# A Nanobody Against a DUF503 Domain-Containing Protein

The target is a DUF503 domain-containing protein from Eubacteriaceae.

Target sequence: MFIAGCEVEFLIYESGSLKEKRSVVKSLINKIKSRFAISVIESGDNDLWKKGKIGFSFCSLSQVGIDQKLDKILELIEQENRIEVVEIKNEIMKI

Starting nanobody, numbered sequentially along the chain: QVQLQESGGGLVQTGGSLRLSCKASGRTFSTLSFAWSRQAPGKQREFVASIGSSGSFGYYSGSVKGRFTVSRDNAKETVYLQMNDLKPEDSAVYYCAAIDSSSITVNLDRYDYWGRGTQVTVSS

Structure prediction before any mutation:
Amino acid sequence: MFIAGCEVEFLIYESGSLKEKRSVVKSLINKIKSRFAISVIESGDNDLWKKGKIGFSFCSLSQVGIDQKLDKILELIEQENRIEVVEIKNEIMKI
Amino acid sequence: QVQLQESGGGLVQTGGSLRLSCKASGRTFSTLSFAWSRQAPGKQREFVASIGSSGSFGYYSGSVKGRFTVSRDNAKETVYLQMNDLKPEDSAVYYCAAIDSSSITVNLDRYDYWGRGTQVTVSS
């Protein structure tokens, strides 16, 4: 069995407030949870309103299954016009 | 401490394919993450694709996603960029870059090691 843990850091375009950041991050988390039924959290306590960081995890029976789901999740994240992805950390563990 | 050597560039027609290679030497290949960048005449260097030290996952700029595939072969200490459906706007010098980190970043300034580049020219 394989387990994936990922963090995605992104810039938030035209964010001028914490309220705008929370709206973008919450919307993104809800979309991911709705489509993939995986554990997703806001993982950064970053500087205010210009950056966001989310963390998520899931498991699969195969490495190919991990890679395919990661690609789909990142594709969904990239559909969000209000952000630009800047860093991705991932760890894959075989148990 | 890491030396990178790109190869596989050349002249190709629109719609054609090329495979670039980046041979790494000087440090443990398995701890490095890699990026491909490109620079066209009169333009700034831009991010193309990257692959993390964990292996099979690639991340791509929007302009190349679906057409380019990054991969790595740890036994050969080589990173590849398979470029399909090439367009004239893909013409550039392509550079391989590396960082001793498991993270993938689109910020090219974060990469410590750079190759000399290989020219790709796509004709109309």

The structures and binding outcomes described here are all computed rather than measured, so however plausible they look, they remain predictions.

## Where CDR2 and CDR3 meet the target

What happens when Ser56Asn in CDR2 is combined with Val106Gly in CDR3? In the starting design, which is the first current lead, the binder's Ser56 hydrogen-bonds to the target's Asp67. Val106 pairs backbone to backbone with the target's Val86 and also rests its side chain against it. The double substitution is a poorer predicted binder, so the starting design stays in the lead. Neither new residue can be placed reliably in the modelled complex. Glycine has no side chain to replace valine's contact with Val86, which probably contributes, but the pair does not show how much each change matters.

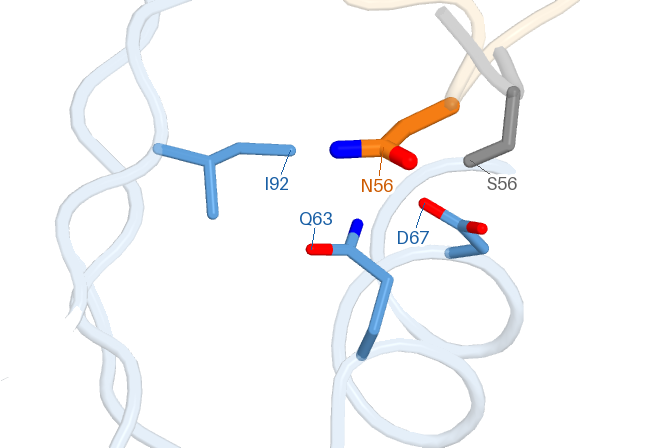
Ser56Asn laid onto the earlier design's pose, with the old side chain in gray, the new one in orange and target residues Gln63, Asp67 and Ile92 in blue. These views use one predicted model apiece and draw its polar contacts as dashes; the text goes by what most predictions agree on, which may be fewer bonds.

How does the interface respond to Thr105His alone? Thr105 sits in CDR3, where it hydrogen-bonds to the backbone of the target's Val86. This design is a better predicted binder and becomes the current lead, so His105 is carried forward. The histidine gives up that hydrogen bond and lies against the target's Glu87 instead. Elsewhere, the binder's Phe57 gains contact with Asp71, while Ser54 loses its hydrogen bond to Asn90. Histidine's larger side chain may help it reach Glu87, though the mixed gains and losses do not fully explain the improvement.

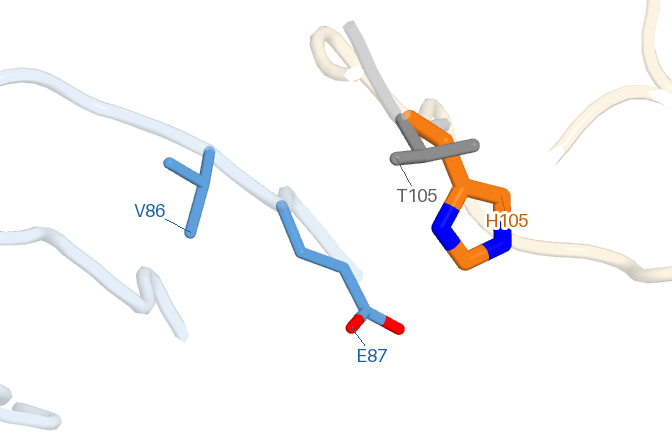
Thr105His in CDR3, shown with target residues Val86 and Glu87.

Can the current lead take Ser56Asn together with Ser103Glu? In this lead, Ser56 hydrogen-bonds to the target's Gln63. Ser103, in CDR3, hydrogen-bonds to Glu87 and touches both Glu87 and Lys89. The result is a much poorer predicted binder, and the lead is unchanged. Neither replacement settles into a dependable position. A likely problem is that Glu103 brings a negative charge to the already negative Glu87, although the asparagine may also play a part.

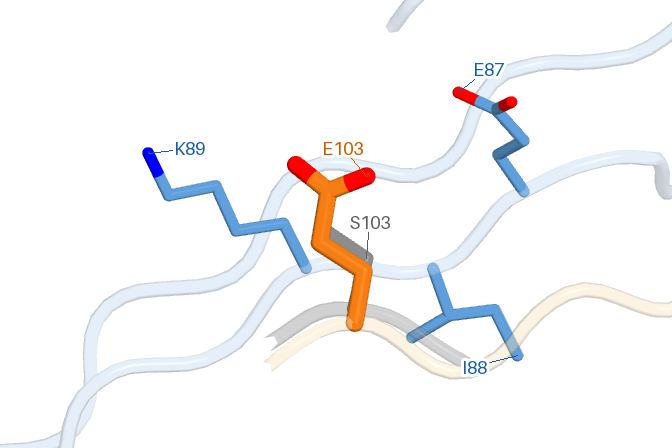
Ser103Glu in CDR3, shown with target residues Glu87, Ile88 and Lys89.

## The first half of CDR3

What if two neighboring serines turn greasy, through Ser102Leu and Ser103Val? Ser102 makes only light contact with the target's Lys89 and Glu91, whereas Ser103 has its hydrogen bond to Glu87 and its contacts with Glu87 and Lys89. This design is a much poorer predicted binder and is not carried forward. The modelling offers no trustworthy placement for either new side chain. Valine's side chain cannot hydrogen-bond to Glu87 as serine does, a plausible part of the loss, but the leucine beside it cannot be ruled out.

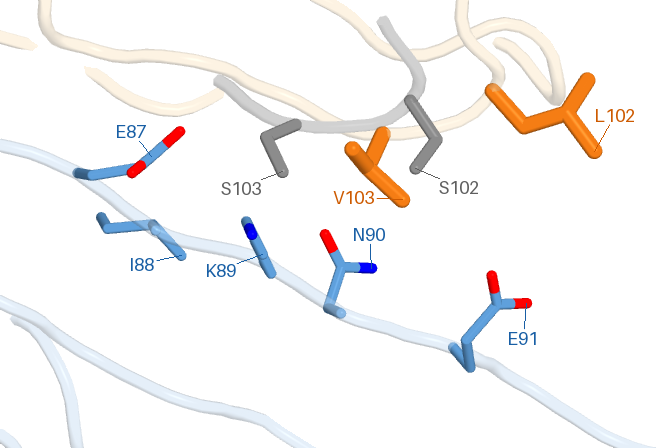
Ser102Leu and Ser103Val in CDR3, shown with target residues Glu87, Ile88, Lys89, Asn90 and Glu91.

Does a single extra methyl group matter at position 101? Ser101Thr is the only substitution here, and Ser101 has no lasting contact with the target. The design is nonetheless a poorer predicted binder, and Ser101 stays. Thr101 makes no lasting contact either. The visible change lies in CDR2, where Phe57 gains contact with Asn90 and loses contact with Asp71. That exchange does not clearly explain the result.

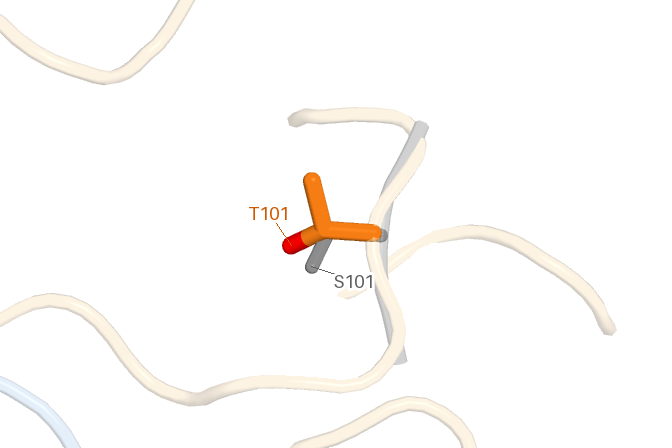
Ser101Thr in CDR3, where no target residue is close enough to be drawn.

## CDR2 against the helix

Can a flexible, non-aromatic side chain stand in for Phe57? This design combines Phe57Met with Ser54Gly, both in CDR2. In the current lead, Phe57 lies against the target's Leu70, Asp71 and Leu74, while Ser54 brushes Asn90. The pair is a poorer predicted binder, so both original residues stay. Met57 still touches Leu70 and Leu74 but not Asp71, and Gly54 makes no lasting contact. Ile104 gains contact with the target's Ile88, which evidently does not compensate. Losing the broad aromatic ring is a likely cost, though the glycine may contribute too.

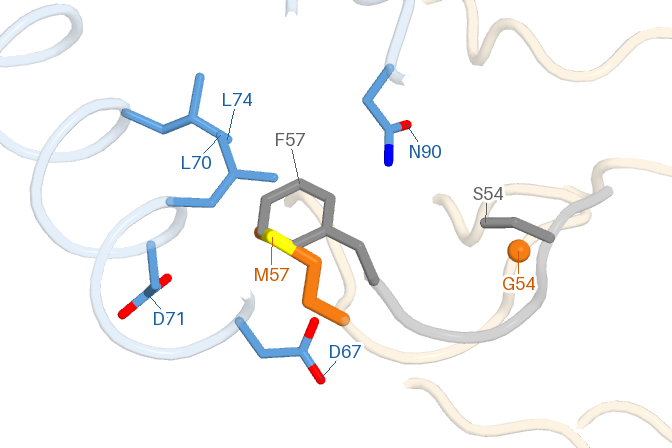
Ser54Gly and Phe57Met in CDR2, shown with target residues Asp67, Leu70, Asp71, Leu74 and Asn90.

## CDR3 along the target strand

What do Ser103Leu and Ile104Val do together? Ser103 brings its hydrogen bond to Glu87 and its contacts with Glu87 and Lys89. Its neighbor Ile104 forms a backbone-to-backbone hydrogen bond with the target's Ile88. The combination is a much poorer predicted binder, and the lead holds. Neither new residue has a convincing modelled position. Leucine cannot supply serine's hydrogen bond, which may account for part of the drop; the effect of the milder Ile104Val change remains unknown.

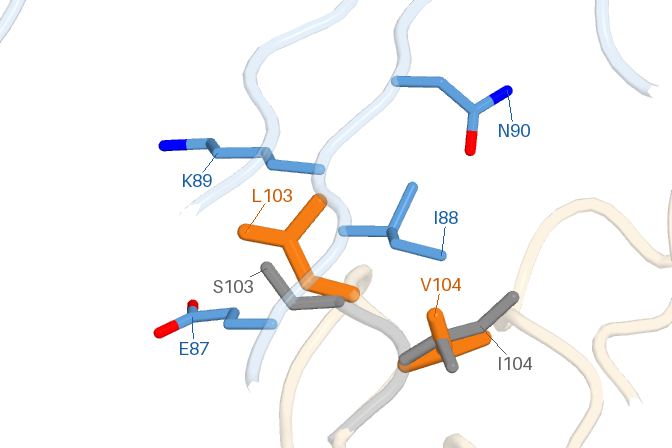
Ser103Leu and Ile104Val laid onto the earlier design's pose, with target residues Glu87, Ile88, Lys89 and Asn90.

And if position 104 carries a positive charge instead, in Ser103Val with Ile104Lys? The residues being replaced are the same two, with the same links to Glu87, Lys89 and Ile88. This design, too, is a much poorer predicted binder and is set aside. Again, the modelled positions of both side chains are unreliable. Val103 lacks serine's hydrogen-bonding group, and that is a reasonable suspect, but the pair cannot separate its effect from that of Lys104.

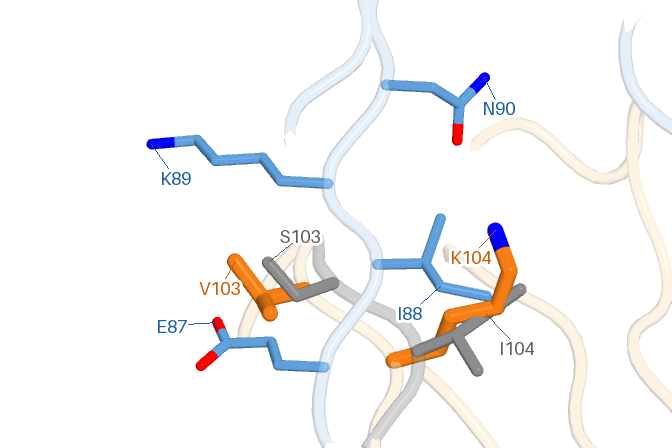
Ser103Val and Ile104Lys laid onto the earlier design's pose, with target residues Glu87, Ile88, Lys89 and Asn90.

Would a lysine near Glu87 and a bulkier neighbor strengthen the contact? The substitutions are His105Lys and Val106Ile. His105 touches Glu87, while Val106 has its backbone pairing with Val86 and its side-chain contact there. The design is a poorer predicted binder, and His105 and Val106 remain. Yet the local contacts look richer: Lys105 forms a salt bridge with Glu87, and Ile106 keeps the backbone pairing while touching both Val85 and Val86. Tyr59 loses its contact with Val85, but the contacts as a whole do not explain the decline. An added salt bridge is no guarantee of a better prediction.

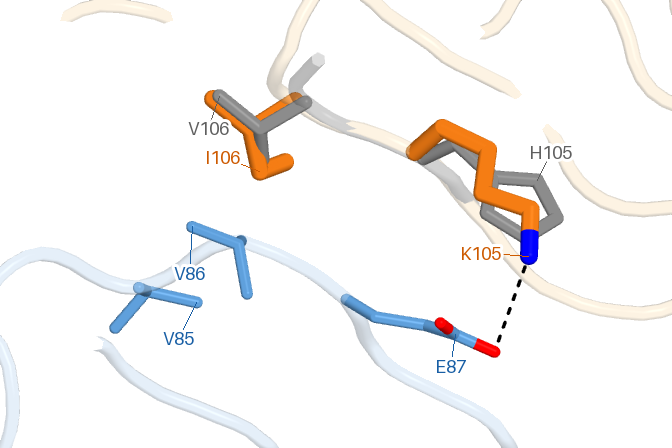
His105Lys and Val106Ile in CDR3, shown with target residues Val85, Val86 and Glu87.

What about two polar replacements, Ile104Asp and His105Asn? Ile104 contributes the backbone hydrogen bond with Ile88, and His105 lies against Glu87. Together the changes give a much poorer predicted binder, and neither is kept. No dependable placement emerges for Asp104 or Asn105. Putting a negative charge close to Glu87 is probably unfavorable, though the asparagine may share the blame.

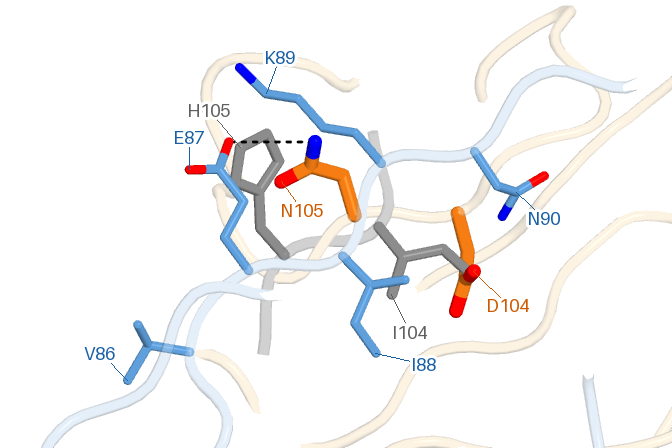
Ile104Asp and His105Asn in CDR3, shown with target residues Val86, Glu87, Ile88, Lys89 and Asn90.

How much rests on Arg110, farther along CDR3? Here Arg110Pro stands alone. The arginine forms a salt bridge with Glu87 in the starting design, but touches it only lightly in the current lead. Replacing it makes a much poorer predicted binder, so Arg110 stays. Pro110 has no reliable modelled position. Proline lacks the positive charge that suits Glu87, a likely reason for some of the loss, although the arginine's light contact seems too small to explain all of it.

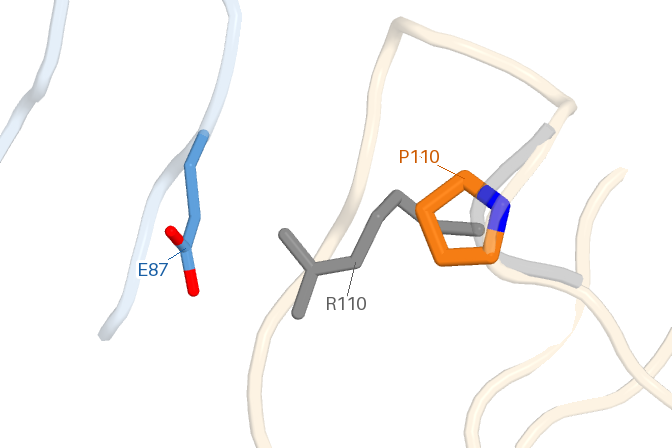
Arg110Pro in CDR3, shown with target residue Glu87.

Can an aromatic ring without histidine's polar nitrogens serve at position 105? His105Phe is tested by itself, replacing a side chain that rests against Glu87. The design is a poorer predicted binder, and His105 remains. Phe105 still touches Glu87, and Ile104 gains contact with Ile88. However, Ser103 loses both its hydrogen bond and its contact with Glu87, and Phe57 no longer touches Asp71. The loss of those neighboring contacts probably outweighs what the phenylalanine retains.

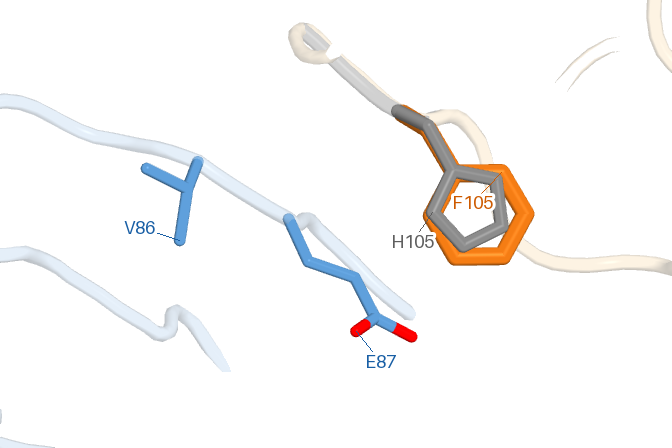
His105Phe in CDR3, shown with target residues Val86 and Glu87.

What follows from Ser103Met combined with His105Asp? Both original residues meet Glu87: Ser103 through a hydrogen bond and direct contact, which extends to Lys89, and His105 through contact alone. This is a much poorer predicted binder, leaving the lead as it was. Neither substitution yields a dependable arrangement. Asp105 probably suffers from sharing Glu87's negative charge, while Met103 cannot make serine's hydrogen bond; their separate effects are unknown.

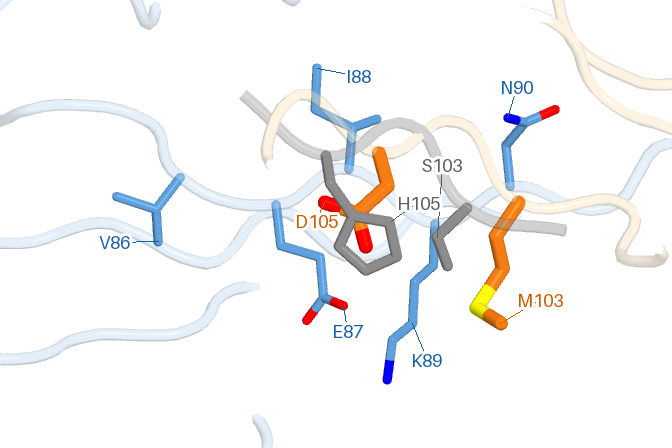
Ser103Met and His105Asp in CDR3, shown with target residues Val86, Glu87, Ile88, Lys89 and Asn90.

## CDR2 between helix and strand

What can Gly55Asn and Phe57Tyr do as a pair in CDR2? Gly55 has no lasting contact with the target, while Phe57 lies against Leu70, Asp71 and Leu74. The design is a much better predicted binder and becomes the current lead, carrying both substitutions forward with His105. Asn55 hydrogen-bonds to the target's Asn90, including its backbone, and touches Ile92. Tyr57 keeps the helix contacts, adds Asp67 and hydrogen-bonds to Asp71. Ser54 also gains a hydrogen bond to Asn90's backbone, and Lys65 a salt bridge with Glu75, while Tyr59 loses contact with Val85. The added polar groups probably help, but the credit belongs to the pair.

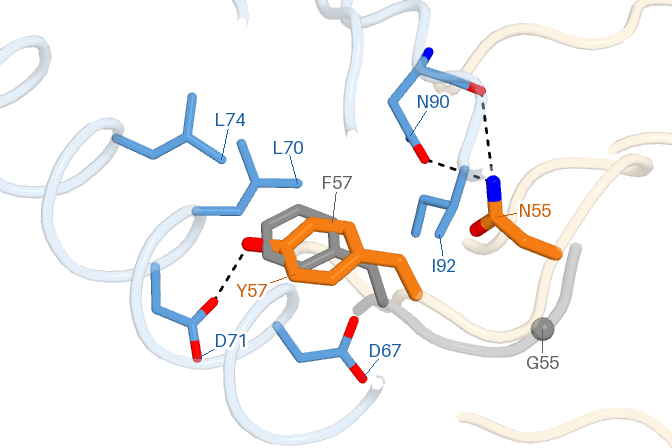
Gly55Asn and Phe57Tyr in CDR2, shown with target residues Asp67, Leu70, Asp71, Leu74, Asn90 and Ile92.

## Tyr59 and the contacts around Glu87

Can Tyr59 and Ser103 both change, as Tyr59Asn and Ser103Asp? Tyr59, in CDR2, touches the target's Leu74, Glu78 and Ile88 and hydrogen-bonds to Glu78. Ser103 hydrogen-bonds to Glu87 and rests against it. The double substitution is a much poorer predicted binder, and both original residues stay. The modelling gives neither replacement a firm position. Asparagine is smaller than tyrosine and lacks its ring, while Asp103 sets a negative charge near Glu87; either could contribute.

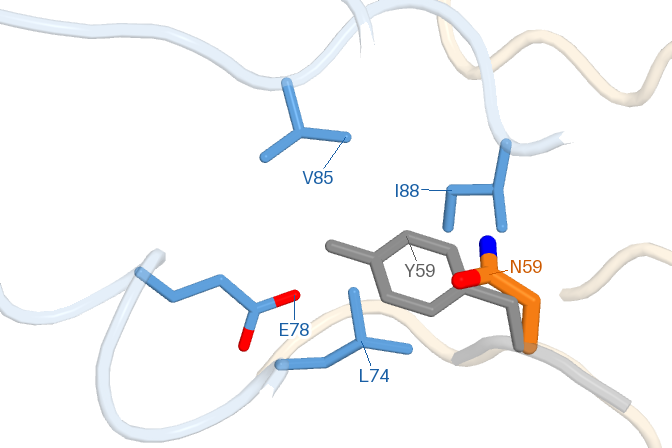
Tyr59Asn laid onto the earlier design's pose, with target residues Leu74, Glu78, Val85 and Ile88.

What is the effect of Ser56Asp together with His105Ile? In the current lead, Ser56 has no lasting contact with the target, and His105 touches Glu87. This design is a better predicted binder, so Asp56 and Ile105 join Asn55 and Tyr57 in the current lead. Asp56 still makes no lasting contact, and Ile105 touches Glu87 much as the histidine does. The contacts therefore do not explain the gain, nor do they show which substitution brings it.

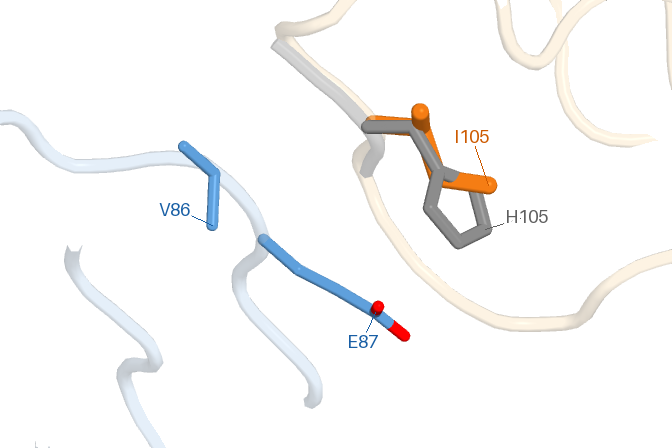
His105Ile in CDR3, shown with target residues Val86 and Glu87.

## The best design

The last lead is the best design overall, and a much better predicted binder than the starting nanobody. It differs by Gly55Asn, Ser56Asp, Phe57Tyr and, by way of histidine, Thr105Ile.

Final nanobody: QVQLQESGGGLVQTGGSLRLSCKASGRTFSTLSFAWSRQAPGKQREFVASIGSSNDYGYYSGSVKGRFTVSRDNAKETVYLQMNDLKPEDSAVYYCAAIDSSSIIVNLDRYDYWGRGTQVTVSS

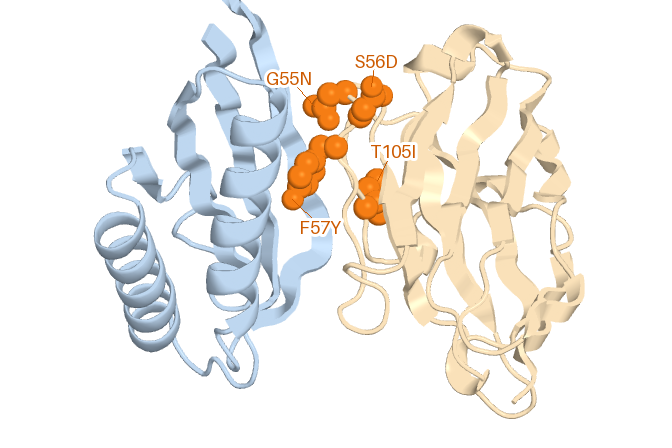
The whole final complex, with the target in pale blue, the binder in pale orange and the side chains that differ from the start as orange spheres.

## What this target wants from a binder

On the helix side, the predictions favor an aromatic residue at position 57, against the target's Leu70 and Leu74. Tyrosine also hydrogen-bonds to Asp71, and it does best here alongside Asn55, which reaches Asn90. Tyr59 is worth keeping for its contacts with Leu74, Glu78 and Ile88, though its only replacement is tested together with a change at Ser103. Lys65, never varied, suits the acidic helix, pairing with Glu78 at the start and Glu75 at the end.

On the strand side, the predictions favor a small, hydrogen-bonding serine at position 103, beside Glu87. Acidic and greasy replacements all fare much worse, but always with a second substitution. Ile104 and Val106 pair with the strand through their backbones, and every change tried at either accompanies a poorer result, again only in pairs. Arg110 has firmer support, because Arg110Pro is harmful on its own.

Position 105 is harder to reduce to a rule. Histidine improves on threonine and phenylalanine falls short of histidine in single substitutions, while isoleucine succeeds only in company with Asp56. Position 56 is also unsettled: asparagine appears in two poorer pairs and aspartate in a better one.

The predictions advise against adding negative charge at positions 103 to 105, near Glu87, and against giving up the aromatic ring at 57. They also caution against judging by contacts alone: Lys105 gains a salt bridge in a poorer design, and Ser101Thr does harm without touching the target.